User: The target is a DUF4440 domain-containing protein from Microbacteriaceae: MSSPAMSHETVDAAEDRLLDAMRASDVDALGQLLAPELIFTTPEGSIISRDEDLGAHSSGTTKFESIAEISRSTLAFAGGAQTRSVVDVVVIDHGKRIEARLQYVRSWQRIAGRWMVVSGSATLAPAPNA
The starting design is a 71-residue minibinder: SLEEIRREVREFVRRQAARAGLSPEEYEEVLEQMLELIEHYEPEPDLEEFLQFFYAFVIALARVIARRRRQ

Modelled complex:
């Protein structure tokens, strides 16, 4: 029985589920996809934890009005994967509406049979007419 | 250079493995994943941004592995 082939497709499916959960502020789904050890770096350089990210969604401090994926590349390796994507977002953050193009880099680990994000970053990506 | 990156990653992994109390096998697990990730590093990203990502990943992964032992 081979598990590795499913893990590569599964990480892309996990990334899709993560984006859907972000769009919906689905804290339960986010909690299943983010490792307790999560270290995430925002475009502003701030470090946030899993519980801080979940809290931002549950409180409405962060609300993605749209996430449009422009591109994604996935690198799979033993026990893990890295996804790199460029997205256009419209997000309400601390009451401010922000439109931006972001690059997300996420490191995924297969933990207890599930893909979970253990680290990641979002940085501003060059817009096509920038 | 790539060799400089590998040297820095090995040293950082060693420090974080020691802080987390990882066994030699657990240290090798973290190191192997980091070296594999470096093999696919694209040189265009800034080195400092790349290293910051590695540092965060190493810290998080070491904690994940340490948590497995407590469970």
């Amino acid at each position: 029985m081979s598990s590795p082939a499913m893990s590569h497709e599964t990480v892309d499916a996990a990334e899709d589920r993560l984006l859907d959960a972000m769009r919906a502020s689905d804290v339960d789904a986010l909690g299943q996809l983010l490792a307790p050890e999560l270290i995430f770096t925002t475009p502003e350089g701030s470090i946030i934890s899993r519980d801080e990210d979940l809290g931002a969604h549950s409180s409405g401090t962060t609300k993605f009005e749209s996430i449009a994926e422009i591109s994604r590349s996935t690198l799979a390796f033993a026990g893990g994967a890295q996804t790199r994507s460029v997205v256009d977002v419209v997000v309400i953050d601390h009451g401010k509406r922000i439109e931006a193009r972001l690059q997300y880099v996420r490191s995924w680990q297969r933990i207890a049979g599930r893909w979970m994000v253990v680290s990641g970053s979002a940085t501003l990506a060059p817009a096509p007419n920038a | 250079s790539l060799e400089e990156i590998r040297r820095e990653v090995r040293e950082f992994v060693r420090r974080q493995a020691a802080r987390a109390g990882l066994s030699p096998e657990e240290y090798e697990e973290v190191l192997e994943q980091m070296l594999e990730l470096i093999e696919h590093y694209e040189p265009e990203p800034d080195l400092e941004e790349f290293l910051q990502f590695f540092y965060a990943f190493v810290i998080a992964l070491a904690r994940v592995i340490a948590r497995r032992r407590r469970q």
Where does it sit?

Advisor: Every structure and outcome here is predicted by computation, and none is measured. The binder lays two helices across a site made mostly of strands. On helix 2, Gln33, Glu36, Leu37 and His40 meet the target's Leu75, Phe77, Gln82 and Gln109. On helix 3, Phe53 and Phe57 cover the target's Val105, Ser107, Val118 and Gly120, while Arg67 forms a salt bridge with target Glu37.

User: What do the replacements F53E and A56V do in the first round?

Advisor: The pair outperforms the start in silico and becomes the running best. Binder Phe53 rests against target Val105 and Gly120, whereas Glu53 hydrogen-bonds to target Ser121. Val56 keeps alanine's contact with target Ile39 and offers more nonpolar surface, and binder Phe57 gains a contact with target Phe77. Either the polar partner or the fuller packing could be helping.

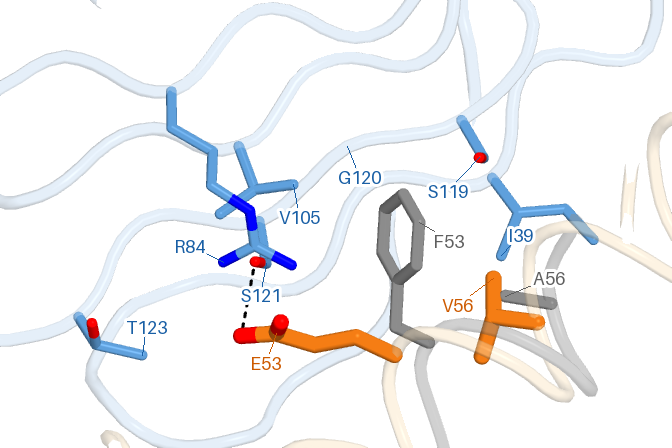
F53E and A56V near target Ile39, Val105 and Ser121, with old side chains gray, new ones orange and target residues blue. Here and below, any dashes link polar atoms that lie close in one sampled model; the text follows the consensus of the predictions, so the two can differ.

User: What about adding Y41L, F57R and R63K?

Advisor: This design outperforms the running best in silico, so all three are carried forward. Binder Phe57 lies against target Phe77, Ser107 and Val118. Arg57 instead hydrogen-bonds to the target's Ser107, Ser119, Ser121 and Val105 backbone, and rests along Ser119 and Gly120. A long side chain with several donors plausibly suits this serine-rich patch.

Binder Leu41 reaches target Val105, where tyrosine has no lasting contact, and Lys63 keeps arginine's contact with target Glu37. The pose also shifts: helix 2 gains contacts, including binder Glu32 with target Phe77, while binder Ile59 and Ala60 leave target Ile39 and Val118, respectively. No single replacement can take the credit.

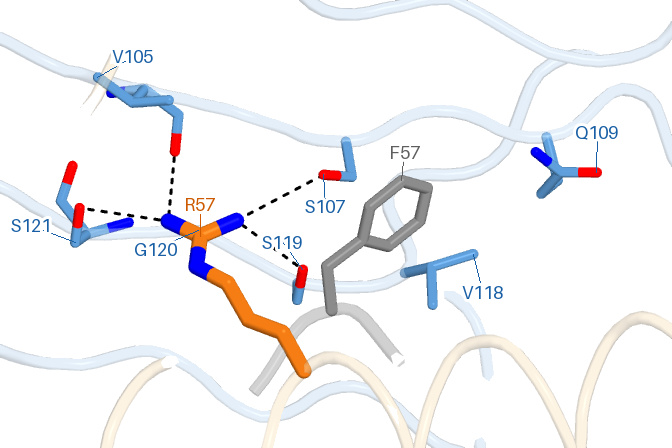
F57R beside target Val105, Ser107, Ser119 and Ser121.

User: How do R19K and E32R fare?

Advisor: They underperform by a wide margin in silico and are dropped. Binder Arg19 has no steady partner on the target, but Glu32 leans on target Phe77. The variant cannot be placed reliably, so its contacts are unknown. Reversing a charge at the interface seems a likelier cause than the mild change in helix 1.

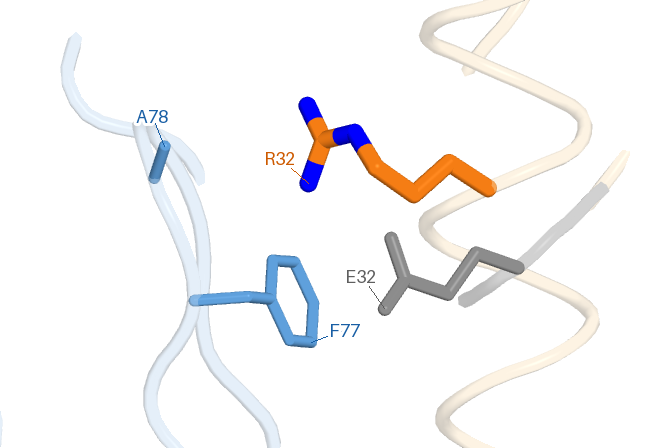
E32R beside target Phe77 and Ala78.

User: And Y27K with H40G?

Advisor: In silico this underperforms badly, leaving the running best in place. Binder Tyr27 does not engage the target, while His40 now touches target Gln82. Glycine removes that side chain and tends to loosen helices, which may be why no dependable pose emerges, though losing the tyrosine could matter too.

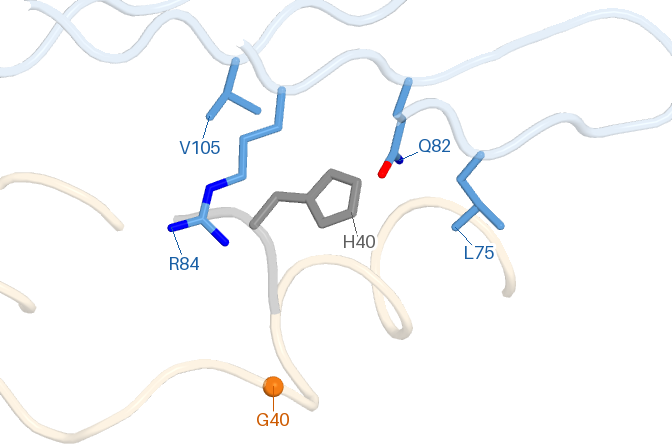
H40G laid onto the earlier pose, near target Leu75, Gln82 and Arg84.

User: What happens with I38M and I59V?

Advisor: The variant heavily underperforms in silico and is set aside. Neither binder isoleucine has a lasting target contact in the running best, and the new placement is uncertain. The contacts do not explain this loss.

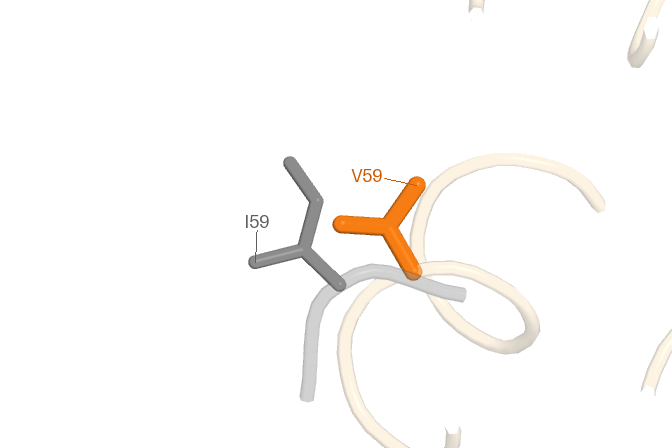
I59V, with no target residue close enough to draw.

User: Suppose I5A is paired with E32R?

Advisor: That pair underperforms sharply in silico, with no trustworthy pose, and is not kept. It again alters the binder glutamate beside target Phe77. Binder Ile5 is outside the interface, but shrinking it might weaken the packing between the binder's own helices.

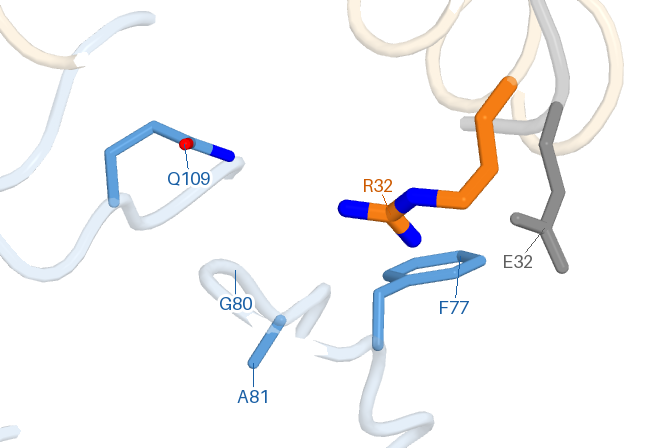
E32R laid onto the earlier pose, near target Phe77 and Gln109.

User: What if E32R and H40G come together?

Advisor: Together they greatly underperform the running best in silico, and it stays. The original binder residues touch target Phe77 and Gln82, respectively, and neither replacement can be located with confidence. Disturbing two points along helix 2 may unseat it.

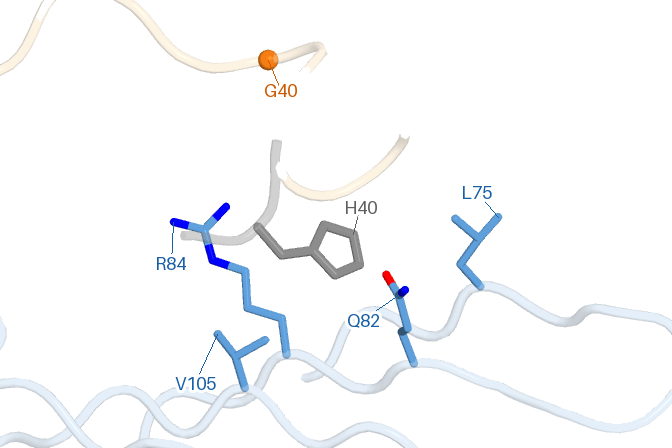
H40G overlaid on the earlier pose, with target Leu75, Gln82, Arg84 and Val105.

User: How about E8R and E32R?

Advisor: This round also underperforms by far in silico and is discarded, its pose unresolved. Binder Glu8, unlike Glu32, makes no regular target contact. Turning both into arginine makes the binder's charge considerably more positive, which could upset its internal charge pairing.

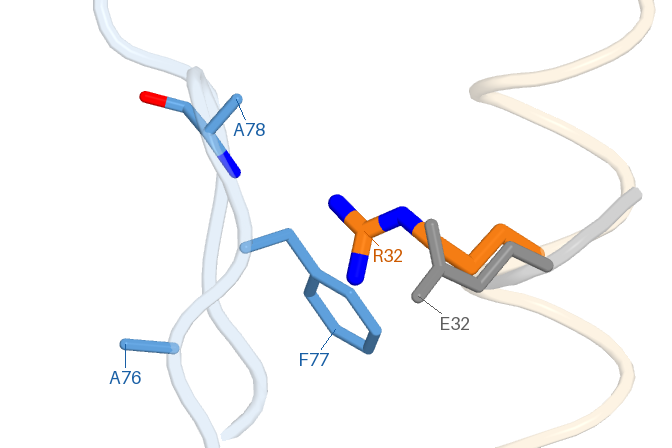
E32R overlaid on the earlier pose, beside target Ala76, Phe77 and Ala78.

User: What comes of A18E, E32R and E49A?

Advisor: The trio underperforms severely in silico, so none is retained. Of these binder positions only Glu32 steadily touches the target, at Phe77, and the variant has no clear placement. The recurring losses cast suspicion on E32R, although it always arrives with other changes.

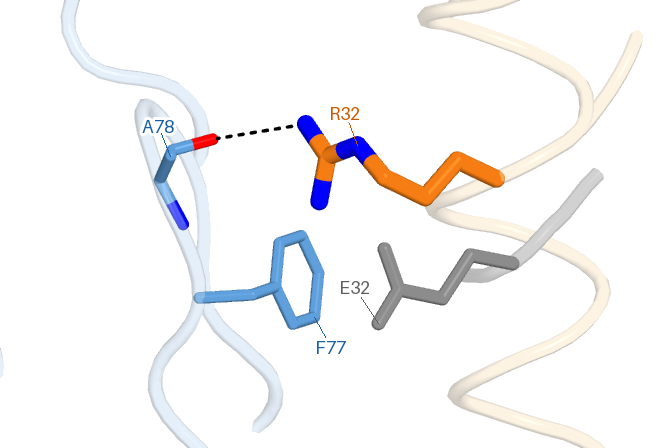
E32R next to target Phe77 and Ala78.

User: And Q33L, L37E and E39A?

Advisor: These underperform steeply in silico, and the running best holds. Binder Gln33 touches target Phe77, hydrogen-bonds to Gln109 and has a backbone hydrogen bond with Gln82. Binder Leu37 also rests on target Gln82, while Glu39 only grazes target Arg84. The new contacts cannot be read reliably, but leucine's side chain cannot hydrogen-bond, and glutamate at 37 may bury a charge.

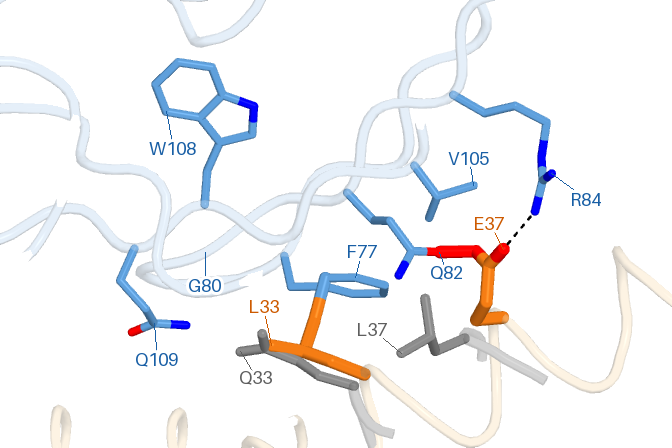
Q33L and L37E near target Phe77, Gln82 and Gln109.

User: What does E32R do alongside I59V?

Advisor: The combination strongly underperforms in silico and is left behind. Binder Ile59 is off the interface, Glu32 meets target Phe77, and the variant finds no convincing pose. Both replacements appear in earlier losses, so this round cannot separate them.

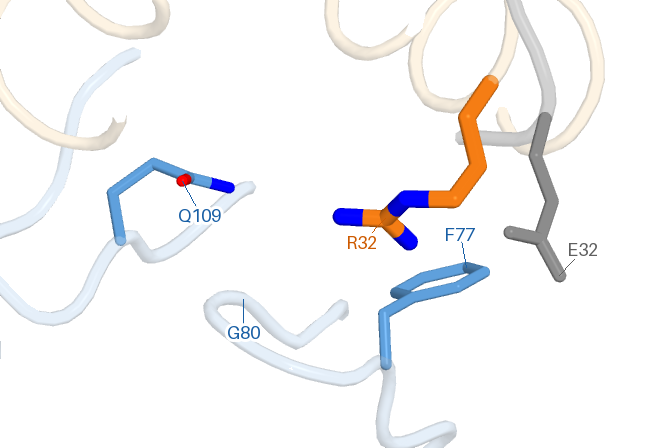
E32R placed on the earlier pose, near target Phe77, Gly80 and Gln109.

User: How does H40T with R68A compare?

Advisor: It underperforms substantially in silico and is not adopted. In the running best, binder His40 contacts target Gln82 and binder Arg68 lies against target Ile111. Shorter side chains may fall short of both, and threonine suits helices poorly, but the pose is too uncertain to confirm either idea.

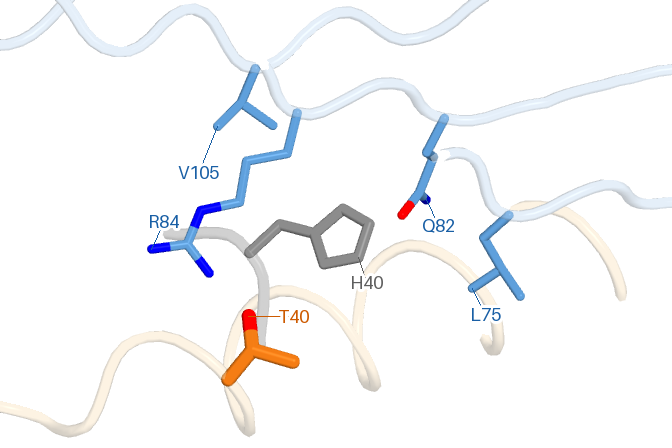
H40T laid onto the earlier pose, near target Leu75, Gln82 and Arg84.

User: What about E36L, L37A and L41T?

Advisor: By a large margin, they underperform in silico, and the running best is unchanged. Binder Glu36 spans target Leu75 and Phe77, while binder Leu37 and Leu41 meet target Gln82 and Val105, respectively. No firm arrangement emerges afterward. Trimming two leucines may remove more packing than a new one at 36 supplies.

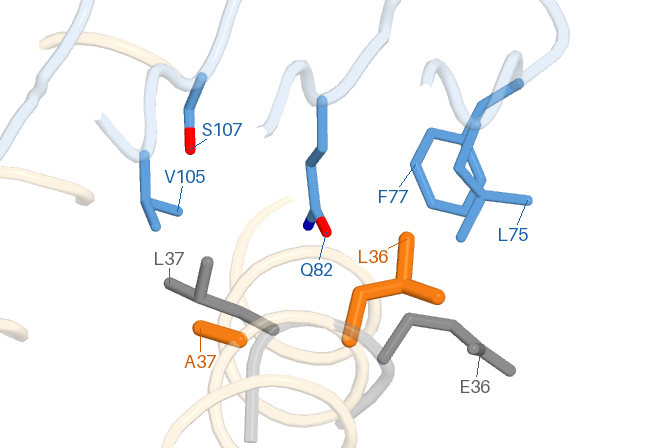
L37A and E36L placed on the earlier pose, near target Leu75, Phe77 and Gln82.

User: And the replacements E39S and R68W?

Advisor: They underperform drastically in silico and are dropped. Binder Glu39 merely brushes target Arg84, whereas Arg68 rests on target Ile111. A rigid tryptophan might not fit where flexible arginine does, and serine might weaken helix 2, but there is no reliable pose to check.

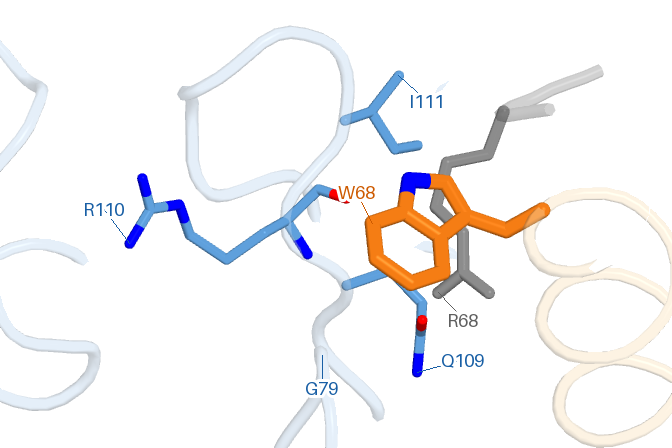
R68W near target Gln109, Arg110 and Ile111.

User: What follows from E29R and L61I?

Advisor: The design underperforms by a long way in silico, so the running best stands. Both original binder residues meet target Gln109, Glu29 only faintly, and the variant's placement is doubtful. Isoleucine branches closer to the backbone than leucine and may fit less well, or the charge reversal may be responsible.

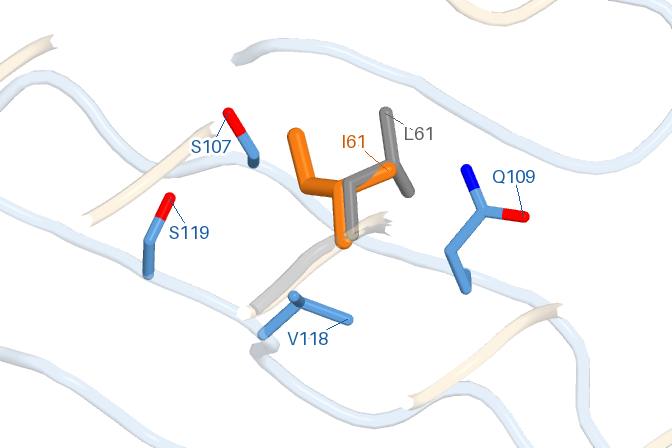
L61I laid onto the earlier pose, near target Ser107, Gln109 and Val118.

User: How do F50V and I59V fare?

Advisor: This pair outperforms the running best in silico and takes its place. Neither binder position steadily touches the target, before or after. Elsewhere, binder Glu36 gains a contact with target Gln82, and binder Leu41 loses its contact with target Val105. The smaller side chains may let the helices settle differently, though the contacts do not really explain the gain. I59V is evidently tolerated in this company, despite its part in two losses.

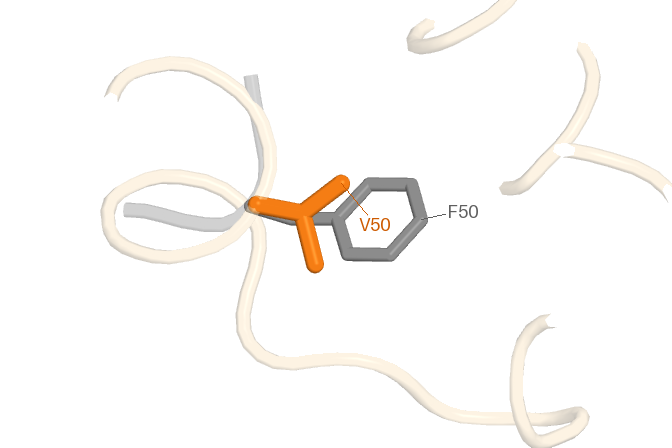
F50V, with no target residue near enough to draw.

User: Which design is best overall?

Advisor: That latest one, which far outperforms the start in silico. It carries Y41L, F50V, F53E, A56V, F57R, I59V and R63K: SLEEIRREVREFVRRQAARAGLSPEEYEEVLEQMLELIEHLEPEPDLEEVLQEFYVRVVALAKVIARRRRQ

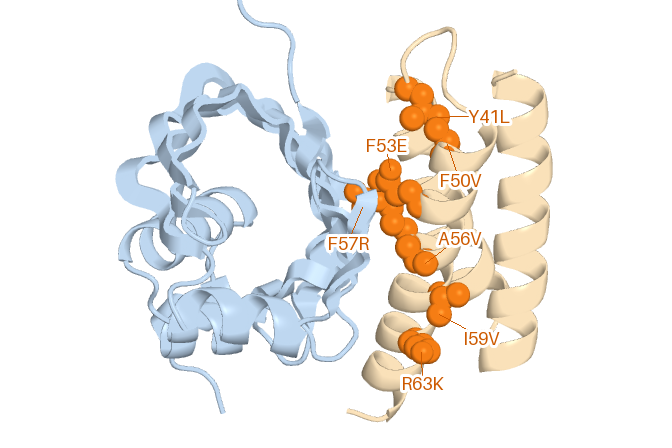
The whole final complex, with the target pale blue, the binder pale orange and side chains that differ from the start as orange spheres.

User: What does this target want from a binder?

Advisor: The predictions favor polar partners for the target's serine patch. Binder Arg57 hydrogen-bonds to the target's Ser107, Ser119, Ser121 and Val105 backbone, and binder Glu53 to Ser121. Around them, the favored side chains are aliphatic: Val56 against target Ile39 and Ile47, Leu61 against target Gln109, and Val64 against target Ile111 and Val118. Basic Lys63 and Arg67 meet target Glu37, the arginine through a salt bridge.

On helix 2, the predictions favor keeping Glu32, Gln33 and Glu36 around target Phe77, with the glutamine hydrogen-bonding to target Gln109. Leu37 stays against target Gln82, and His40 ends up beside target Arg84.

They argue against arginine at binder position 32, glycine or threonine at 40, and alanine or glutamate at 37, and more tentatively against replacing Leu61 or Arg68. Each of these lessons comes from combined replacements, and even positions that do not touch the target can change predicted binding in either direction.